The target was alpha-ribazole phosphatase from Aquificota.

Target sequence: MPKIILVRHGKTIWNAEGRYQGKMDIPLNEEGKEQARRVGEALKDFPVKAVYSSPLSRCLDTAREIAKHHGLEVRVKEGFKEIDHGEWEGMLASEVEEKYPELLKLWREKPAEVKMPGEGGESLKDVYDRAVKAFEEVVKEHGEDDLIVIVGHDATNKVLMCYLLGVDLNKFWAFKQANCGITVVEYEPSTKRVIVHVANATGHLGKEIDFEVQKAL

Starting binder sequence: QRYESSDERFLRSARKLWRRGDPEPAIRFLLDLMDFARRDGDPEALARVDAVLEAFLASPEGREAFERVR

Folding the sequences together gives this model.
């Protein structure tokens, strides 16, 4: 069974402000760049065979910090883009609550029932369909005992966890994804058998355990 | 695997905010991108970001938003 390391991109300037990002391309802030360097260091001595990333700069920059220790080029997968938050993109969490109070409540309580408002806005089902397809394509390129890295986003990584564990998309909020947190799964494509070795590890970041709820997601 | 430059992708995001009618967030983001380009020592990126900022400031809504963000 190949092993997959799922990493969420480093902190961005909009993460720090509490703004919804979605498919908008927003750079890492200085803390996020340091987080990317630290996750690269944490993985440098493992036999990483390939590094895949969302095409968005925050993921690419994080993925490059990992790939450079292994002499690898980052492989881009469009299917790993973040959920398109539609009209929420660029809004503060407080602005979304003011303008979309009922939709935000539904997003928190039954997220699988929400389609993001506006042109291009996605549902978790839309993310699931494209992210799972991209994930299966990646896994098929690797043999037994291969160790690969996928750098993705909060919603996309949570959706992949729901897929891997056979969990209803309405349980999506059960999975916390820290910026540059490490999740390690072992996956057998033929049987769909999964082992989660590590979930959202943050020790390499030098931070205390963070009990706070994720914002602007 | 062909990548756009980072500032080209960021500028597309700023223009999306502007077209949606969000001048203050668009201006704030452009000012952040200018700081980012200065820290990286990338004068061509800085010039491209500045040109977009100047285009937005050509309108009254852009000038009003800039004064609020400053």
């Amino acid at each position: 069974m190949p092993k997959i390391i799922l990493v969420r991109h480093g902190k961005t300037i909009w993460n720090a402000e509490g703004r919804y990002q979605g498919k908008m391309d927003i750079p890492l802030n200085e803390e996020g760049k340091e987080q990317a360097r630290r996750v690269g260091e944490a993985l440098k001595d493992f036999p990483v065979k390939a590094v895949y990333s969302s095409p968005l700069s925050r993921c690419l920059d994080t993925a490059r910090e990992i790939a450079k220790h292994h002499g690898l080029e980052v492989r881009v997968k469009e299917g790993f883009k973040e959920i398109d938050h539609g009209e929420w993109e660029g809004m503060l969490a407080s602005e979304v609550e003011e303008k979309y109070p009922e939709l935000l409540k539904l997003w928190r309580e039954k997220p699988a029932e929400v389609k993001m408002p506006g042109e291009g806005g996605e549902s978790l089902k839309d993310v699931y369909d494209r992210a799972v397809k991209a994930f299966e394509e990646v896994v098929k390129e690797h043999g037994e005992d291969d160790l690969i890295v996928i750098v993705g986003h909060d919603a996309t990584n949570k959706v992949l966890m729901c897929y891997l564990l056979g969990v209803d998309l309405n349980k999506f909020w059960a999975f916390k994804q820290a910026n540059c947190g490490i999740t390690v799964v072992e996956y057998e494509p033929s049987t769909k058998r999964v082992i989660v070795h590590v979930a959202n590890a943050t020790g390499h970041l030098g931070k205390e355990i963070d009990f706070e709820v994720q914002k602007a997601l | 695997q062909r990548y756009e430059s980072s500032d080209e992708r960021f500028l597309r995001s700023a223009r999306k905010l502007w077209r949606r009618g969000d001048p203050e967030p668009a201006i704030r983001f452009l000012l952040d991108l200018m700081d980012f380009a200065r820290r990286d020592g990338d004068p061509e990126a800085l010039a491209r970001v500045d040109a977009v900022l100047e285009a937005f400031l050509a309108s009254p809504e852009g000038r009003e938003a800039f004064e609020r963000v400053r």

All structures and binding effects described here were model predictions, and experiments might show something different.

The first variant was Tyr3Trp/Arg20Tyr/Phe29Trp/Leu33Trp. In the starting binder, the initial baseline, Tyr3 had no steady contact, Arg20 hydrogen-bonded to the backbone of target Glu87 and Glu89, Phe29 lay against target Ile13, Ile26 and Pro27, and Leu33 shared that proline. The variant was predicted to lose much of its affinity. It could not be placed reliably on the target, perhaps because two bulky tryptophans crowded the same patch.

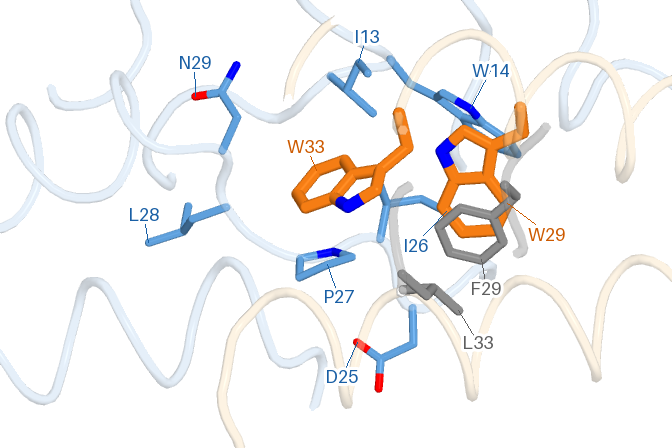
Phe29Trp/Leu33Trp near target Ile13, Ile26 and Pro27, with old side chains gray, new ones orange and target residues blue. Dashes in these pictures mark polar contacts in a single prediction; a bond that most other predictions lack is treated as absent in the text.

Arg39Lys changed a helix 2 residue that formed a salt bridge with target Glu30. The predicted binding outlook was neutral, and the baseline stood. Lysine only grazed the glutamate, suggesting that the bridge contributed little.

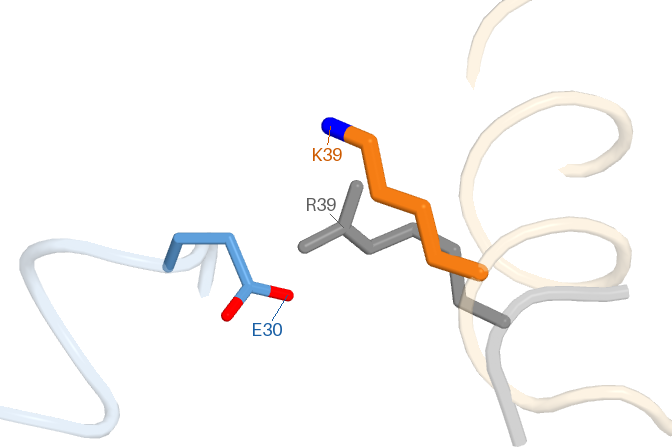
Arg39Lys beside target Glu30.

Phe10Leu/Phe29Val/Asp32Tyr replaced Phe10, which rested on target Asp25, Ile26, Pro27 and Ser57, and two residues touching target Ile13. In the model, these changes hurt binding badly and were dropped. No reliable bound arrangement emerged; the smaller side chains may have failed to cover the surface beneath the two rings.

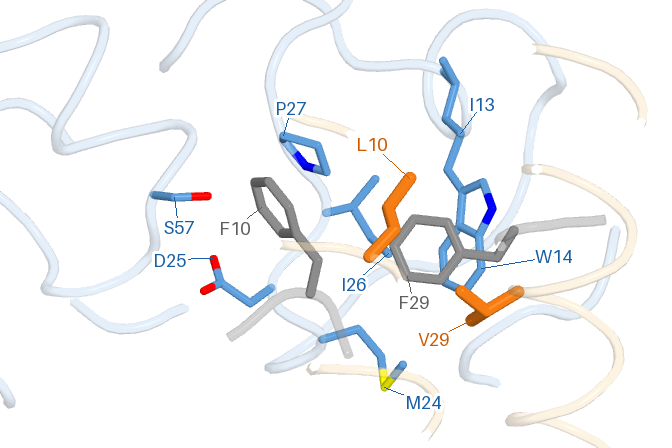
Phe10Leu/Phe29Val near target Ile13, Ile26, Pro27 and Ser57.

Arg9Lys/Lys16Val/Leu17Arg/Leu33Val altered the salt-bridge partners of target Asp25 and Glu89, along with Leu17, against target Trp14 and Met24, and Leu33, against target Pro27. Predicted binding fell far below the baseline, which was retained. The model found no dependable placement, possibly in part because arginine brought charge into a hydrophobic contact.

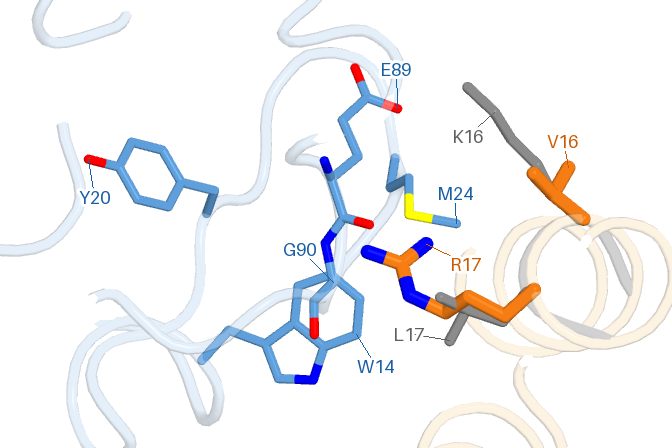
Leu17Arg/Lys16Val laid onto the earlier design's pose, near target Trp14, Met24 and Glu89.

Ser5Glu/Ser6His/Ser13Thr changed three serines in helix 1. Ser5 had no steady partner, Ser6 grazed target Ser57, and Ser13 touched target Met24 while hydrogen-bonding to the backbone of target Asp25. The variant was predicted to gain affinity and became the baseline. Thr13 kept the serine's contacts, Glu5 made none, and His6 hydrogen-bonded to target Asp61. Histidine's longer reach offered a plausible explanation, although no change was tested alone.

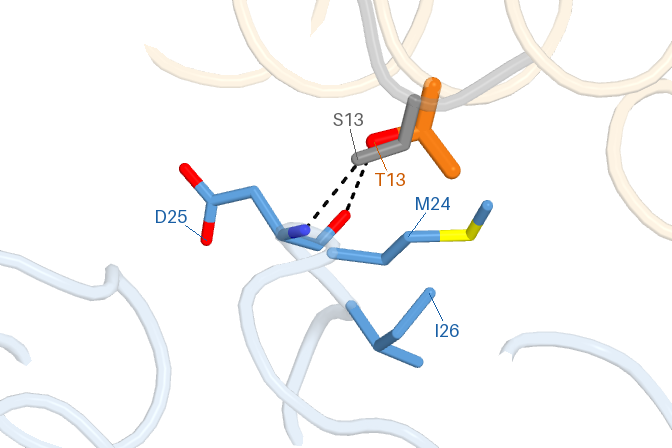
Ser13Thr beside target Met24, Asp25 and Ile26.

Thr13Asp/Leu17Ala/Pro25His/Arg28Glu changed two binder residues resting on target Met24 and two near target Arg19. The computed outlook was strongly negative, and the baseline stood. No trustworthy complex resulted. Aspartate may have been repelled by target Asp25, while alanine would have offered less hydrophobic surface than leucine.

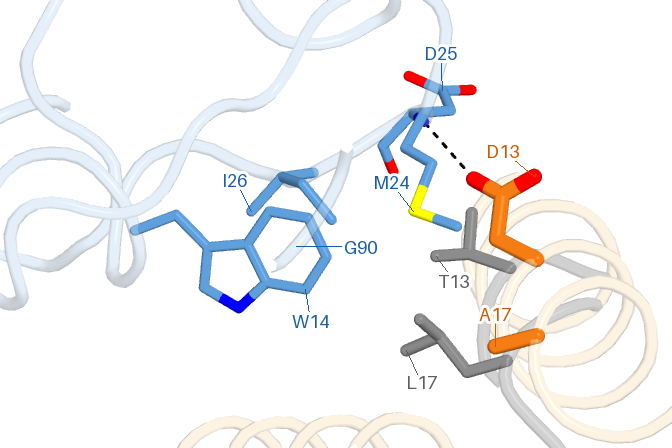
Thr13Asp/Leu17Ala near target Trp14, Met24 and Asp25.

Asp22Lys reversed the charge of a binder loop residue with no steady target contact. This change greatly helped modelled binding and was carried forward. Lys22 hydrogen-bonded to the backbone of target Glu87 and Glu89. Binder Arg20 exchanged its backbone bond to Glu89 for a salt bridge and also reached target Met24. Lysine probably suited this acidic target loop because it could donate hydrogen bonds to carbonyl oxygens, whereas aspartate presented a like charge.

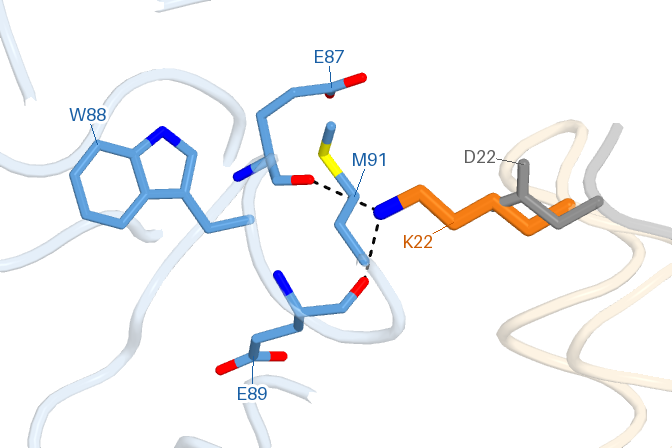
Asp22Lys beside target Glu87, Trp88 and Glu89.

Lys16His replaced a helix 1 side chain lying against target Met24. Predicted binding dropped sharply relative to the baseline, so lysine stayed. Histidine still touched the methionine, but binder Arg20 lost its contact there, and binder Arg39 lost its packing against target Glu30. Lysine's flexibility and charge may have mattered, though the contacts did not explain so large a loss.

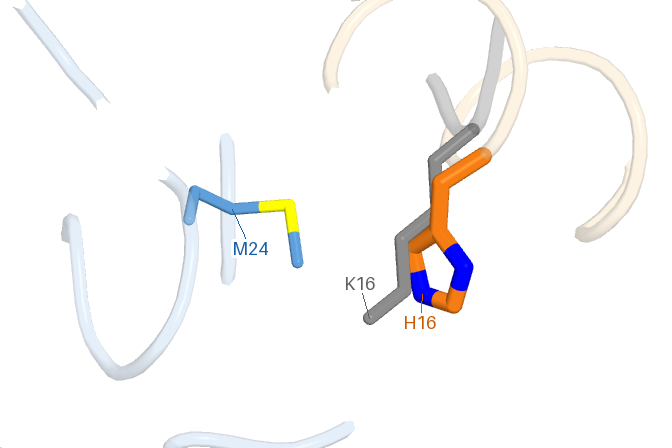
Lys16His beside target Met24.

Arg9Ser/Phe36Met/Asp40Glu/Val49Phe spanned all three helices. Arg9 formed a salt bridge with target Asp25 and hydrogen bonds to target Ser57 and the Pro55 backbone; Phe36 touched target Ile13 and Pro27; Asp40 and Val49 had no steady partners in this baseline. The variant was expected to gain affinity and was adopted. Ser9 hydrogen-bonded to target Asp25, Met36 kept the proline contact, Glu40 paired with target Lys33 despite lying near target Glu30, and Phe49 made no steady contact. Elsewhere, binder Glu5 gained a salt bridge to target Arg64, and binder His6 met target Ser57. Helix 1 may have settled more favorably, but no single change could be credited.

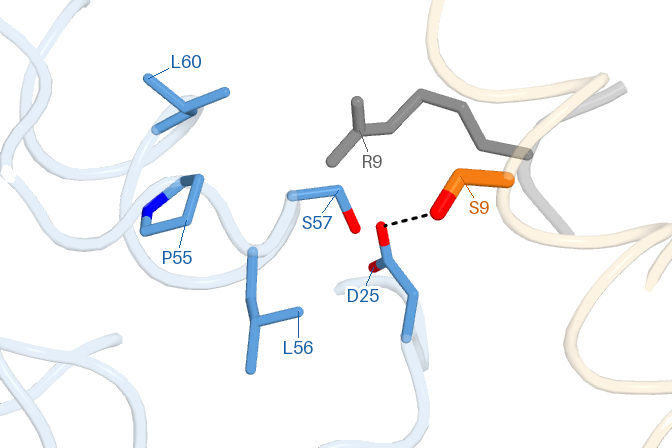
Arg9Ser near target Asp25, Pro55 and Ser57.

Glu5Pro/Phe10Lys/Lys22Ile/Glu40Gln replaced the partners of target Arg64, Pro27, the Glu87 loop and Lys33, respectively. The predicted outlook was very poor, and the baseline remained. No bound position could be assigned with confidence. Charge on a packing surface, lost hydrogen-bond donors and proline in a helix could each have contributed.

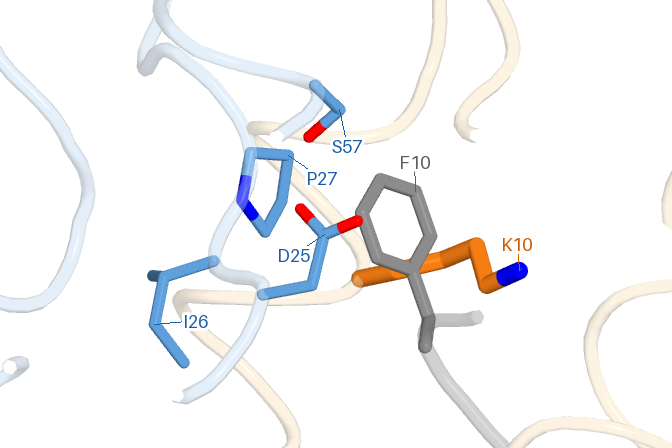
Phe10Lys laid onto the earlier design's pose, near target Asp25, Pro27 and Ser57.

Arg39Glu reversed a charge that by now only brushed target Glu30. It neither helped nor hurt computed binding and was not kept. Glu39 sat near that like charge without evident cost, again suggesting a peripheral position.

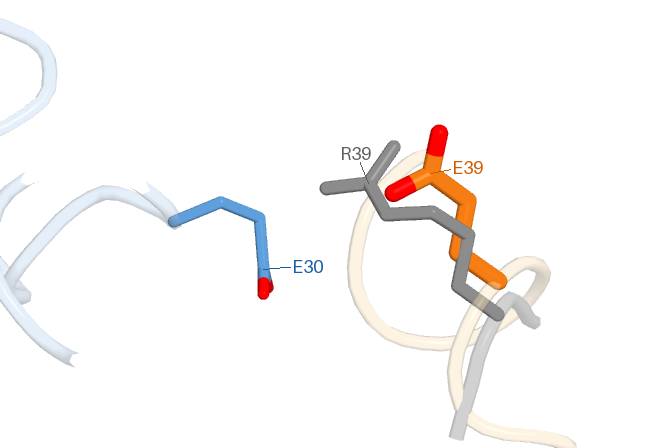
Arg39Glu beside target Glu30.

Phe10Tyr/Pro25Val/Phe56Ile changed the ring on target Asp25, Pro27 and Ser57, a proline grazing target Arg19 and Gly90, and a helix 3 residue without steady target contact. Predicted binding was level with the baseline, which stood. Tyr10 preserved the packing and hydrogen-bonded to target Ser57, while Val25 met target Trp14 and Arg19. The new bond may only have repaid the cost of removing water from the hydroxyl.

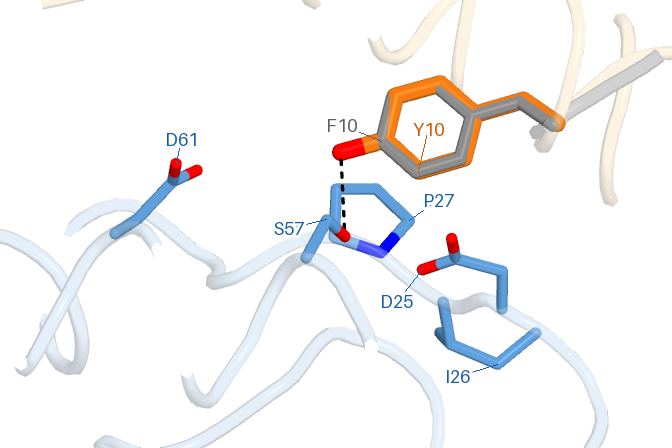
Phe10Tyr near target Asp25, Pro27 and Ser57.

Glu5Met/Pro25Lys/Arg28Leu/Phe29Val altered the partner of target Arg64, two neighbors of target Arg19, and the ring covering target Ile13, Ile26 and Pro27. The variant was predicted to lose a great deal of affinity and was discarded. Met5 and Leu28 had no steady contacts, and Val29 touched only target Trp14. Lys25 reached target Gly90 and Glu95 but lay near the positive Arg19. Its new salt bridge apparently could not offset the losses, notably the aromatic packing.

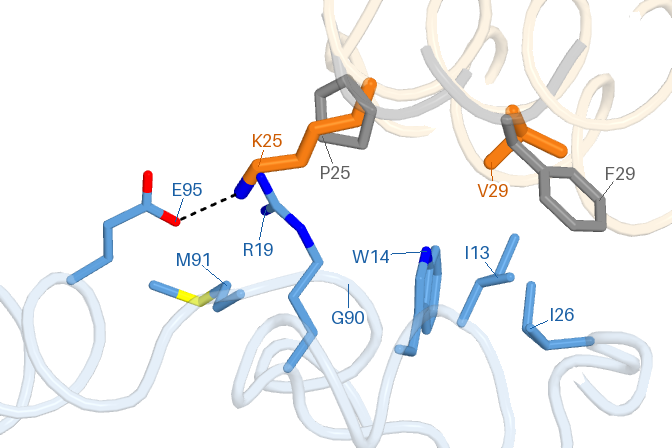
Phe29Val/Pro25Lys near target Ile13, Trp14, Arg19 and Glu95.

Glu5Arg/Ser9Ala/Phe10Tyr/Arg20His changed the partners of target Arg64, Asp25 and Pro27, plus Arg20, which engaged target Glu89 and the backbone of Gly86 and Glu119. The modelled outlook was neutral, leaving the baseline in place. Arg5 and His20 had no steady contacts, Ala9 still touched target Asp25, and Tyr10 added contact with target Ile26 and a hydrogen bond to Ser57. Either the lost polar contacts were dispensable or the gains masked their loss.

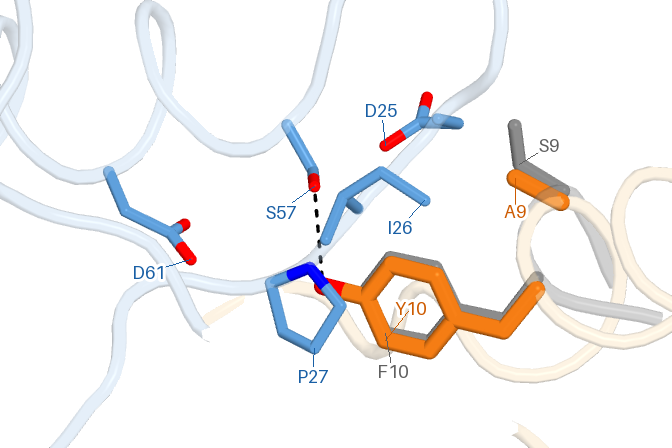
Phe10Tyr/Ser9Ala near target Asp25, Ile26, Pro27 and Ser57.

Phe10Ile/Lys22Arg/Glu40Arg replaced the ring reaching target Ser57, the lysine bonded to target Glu87 and Glu89, and the partner of target Lys33. Together the changes hurt predicted binding and were dropped. Ile10 no longer reached the serine, Arg40 had no steady partner, and Arg22 shifted to target Gly90 and Glu95, near the positive Arg19. Binder Glu5 and Arg20 also lost their salt bridges, so the cost was probably spread across several sites.

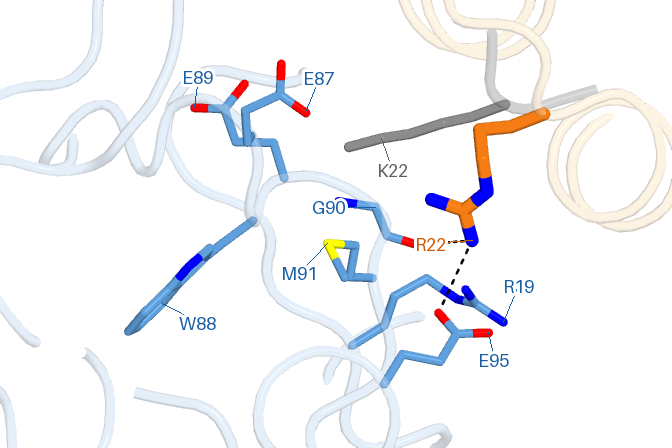
Lys22Arg near target Arg19, Glu87, Glu89, Gly90 and Glu95.

Glu5Gln/His6Met/Phe10Leu/Pro25Ala changed His6, which touched target Ser57 and Leu60 and hydrogen-bonded to Asp61, along with the residues beside target Arg64, Pro27 and Arg19. Computed binding was far below the baseline, which was kept. Met6 retained only the serine contact, Leu10 traded target Ser57 for Ile26, and Gln5 and Ala25 had no steady partners. Binder Lys22 also lost its bond to target Glu87. Weaker polar anchoring of helix 1 was one likely contributor.

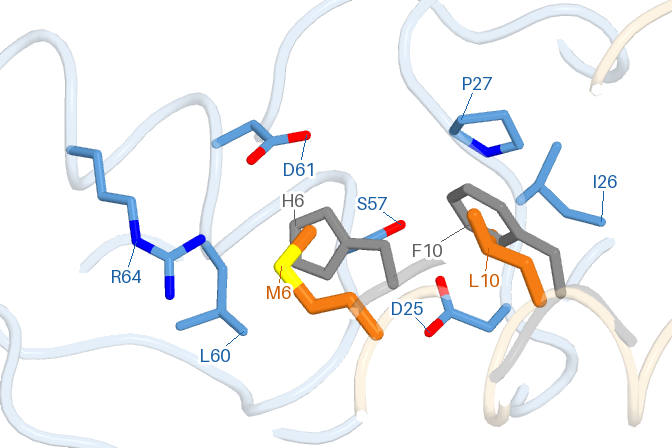
Phe10Leu/His6Met near target Pro27, Ser57, Leu60 and Asp61.

Thr13Asn changed the residue that touched target Met24 and hydrogen-bonded to the backbone of target Asp25. The variant was predicted to lose affinity, so threonine stayed. Asparagine kept both interactions and added packing against the aspartate, so the contacts did not explain the loss. Its larger amide may have fitted less comfortably.

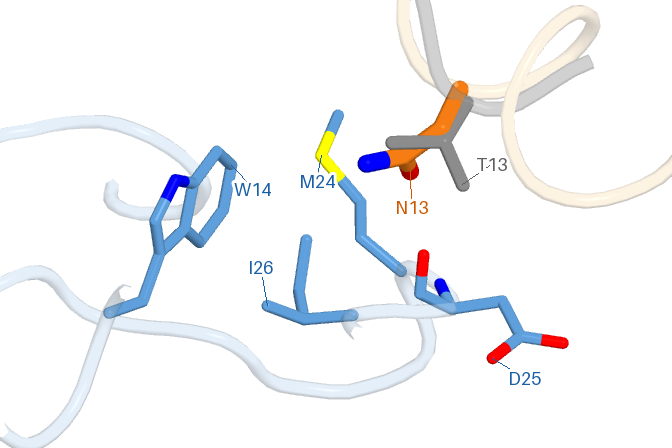
Thr13Asn near target Trp14, Met24 and Asp25.

Pro25Val, on its own, replaced the helix 2 proline that skimmed target Arg19 and Gly90. The predicted outlook was neutral, and proline remained. Valine again rested against target Trp14 and Arg19, suggesting that extra packing here was worth little.

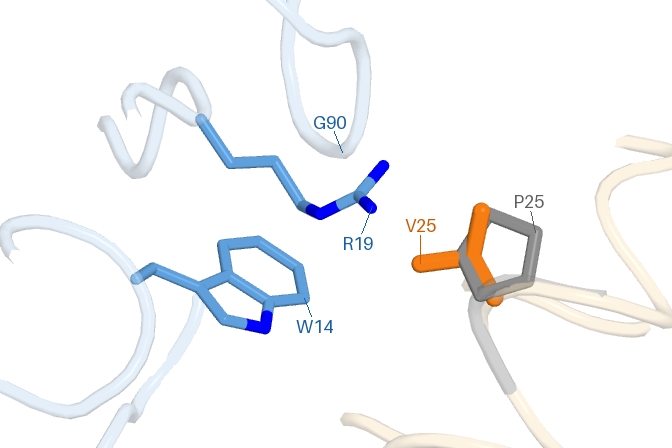
Pro25Val near target Trp14, Arg19 and Gly90.

The best design carried Ser5Glu/Ser6His/Arg9Ser/Ser13Thr/Asp22Lys/Phe36Met/Asp40Glu/Val49Phe. It was predicted to bind far better than the starting binder, with a confidently modelled interface.

Final binder sequence: QRYEEHDESFLRTARKLWRRGKPEPAIRFLLDLMDMARREGDPEALARFDAVLEAFLASPEGREAFERVR

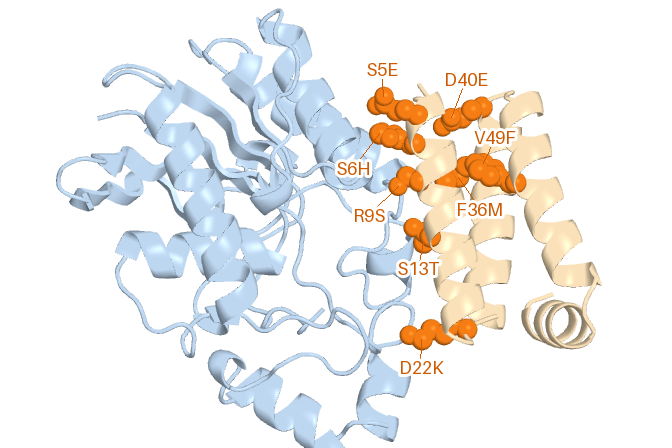
The final complex, with the target pale blue, the binder pale orange and side chains that differ from the start as orange spheres.

Overall, the predictions favored a hydrophobic center with polar anchors on either side. Binder Phe10, Leu17, Phe29 and Leu33 covered target Ile13, Trp14, Met24, Ile26 and Pro27. Position 10 accepted phenylalanine or tyrosine, whereas variants that put smaller, charged or much bulkier residues in this center all fared worse, although each carried several changes. Beside target Met24, the model preferred a small hydroxyl residue at binder position 13 and lysine at 16; asparagine at 13 and histidine at 16 were each unfavorable alone.

The clearest predicted gain came from lysine in place of aspartate at binder position 22, bonded to the backbone of the target's acidic loop. His6 facing target Asp61 and a small residue at binder position 9 also belonged to favored combinations. Charge at binder position 39 and valine packing at 25 made little difference, so an added contact did not by itself mean better predicted binding.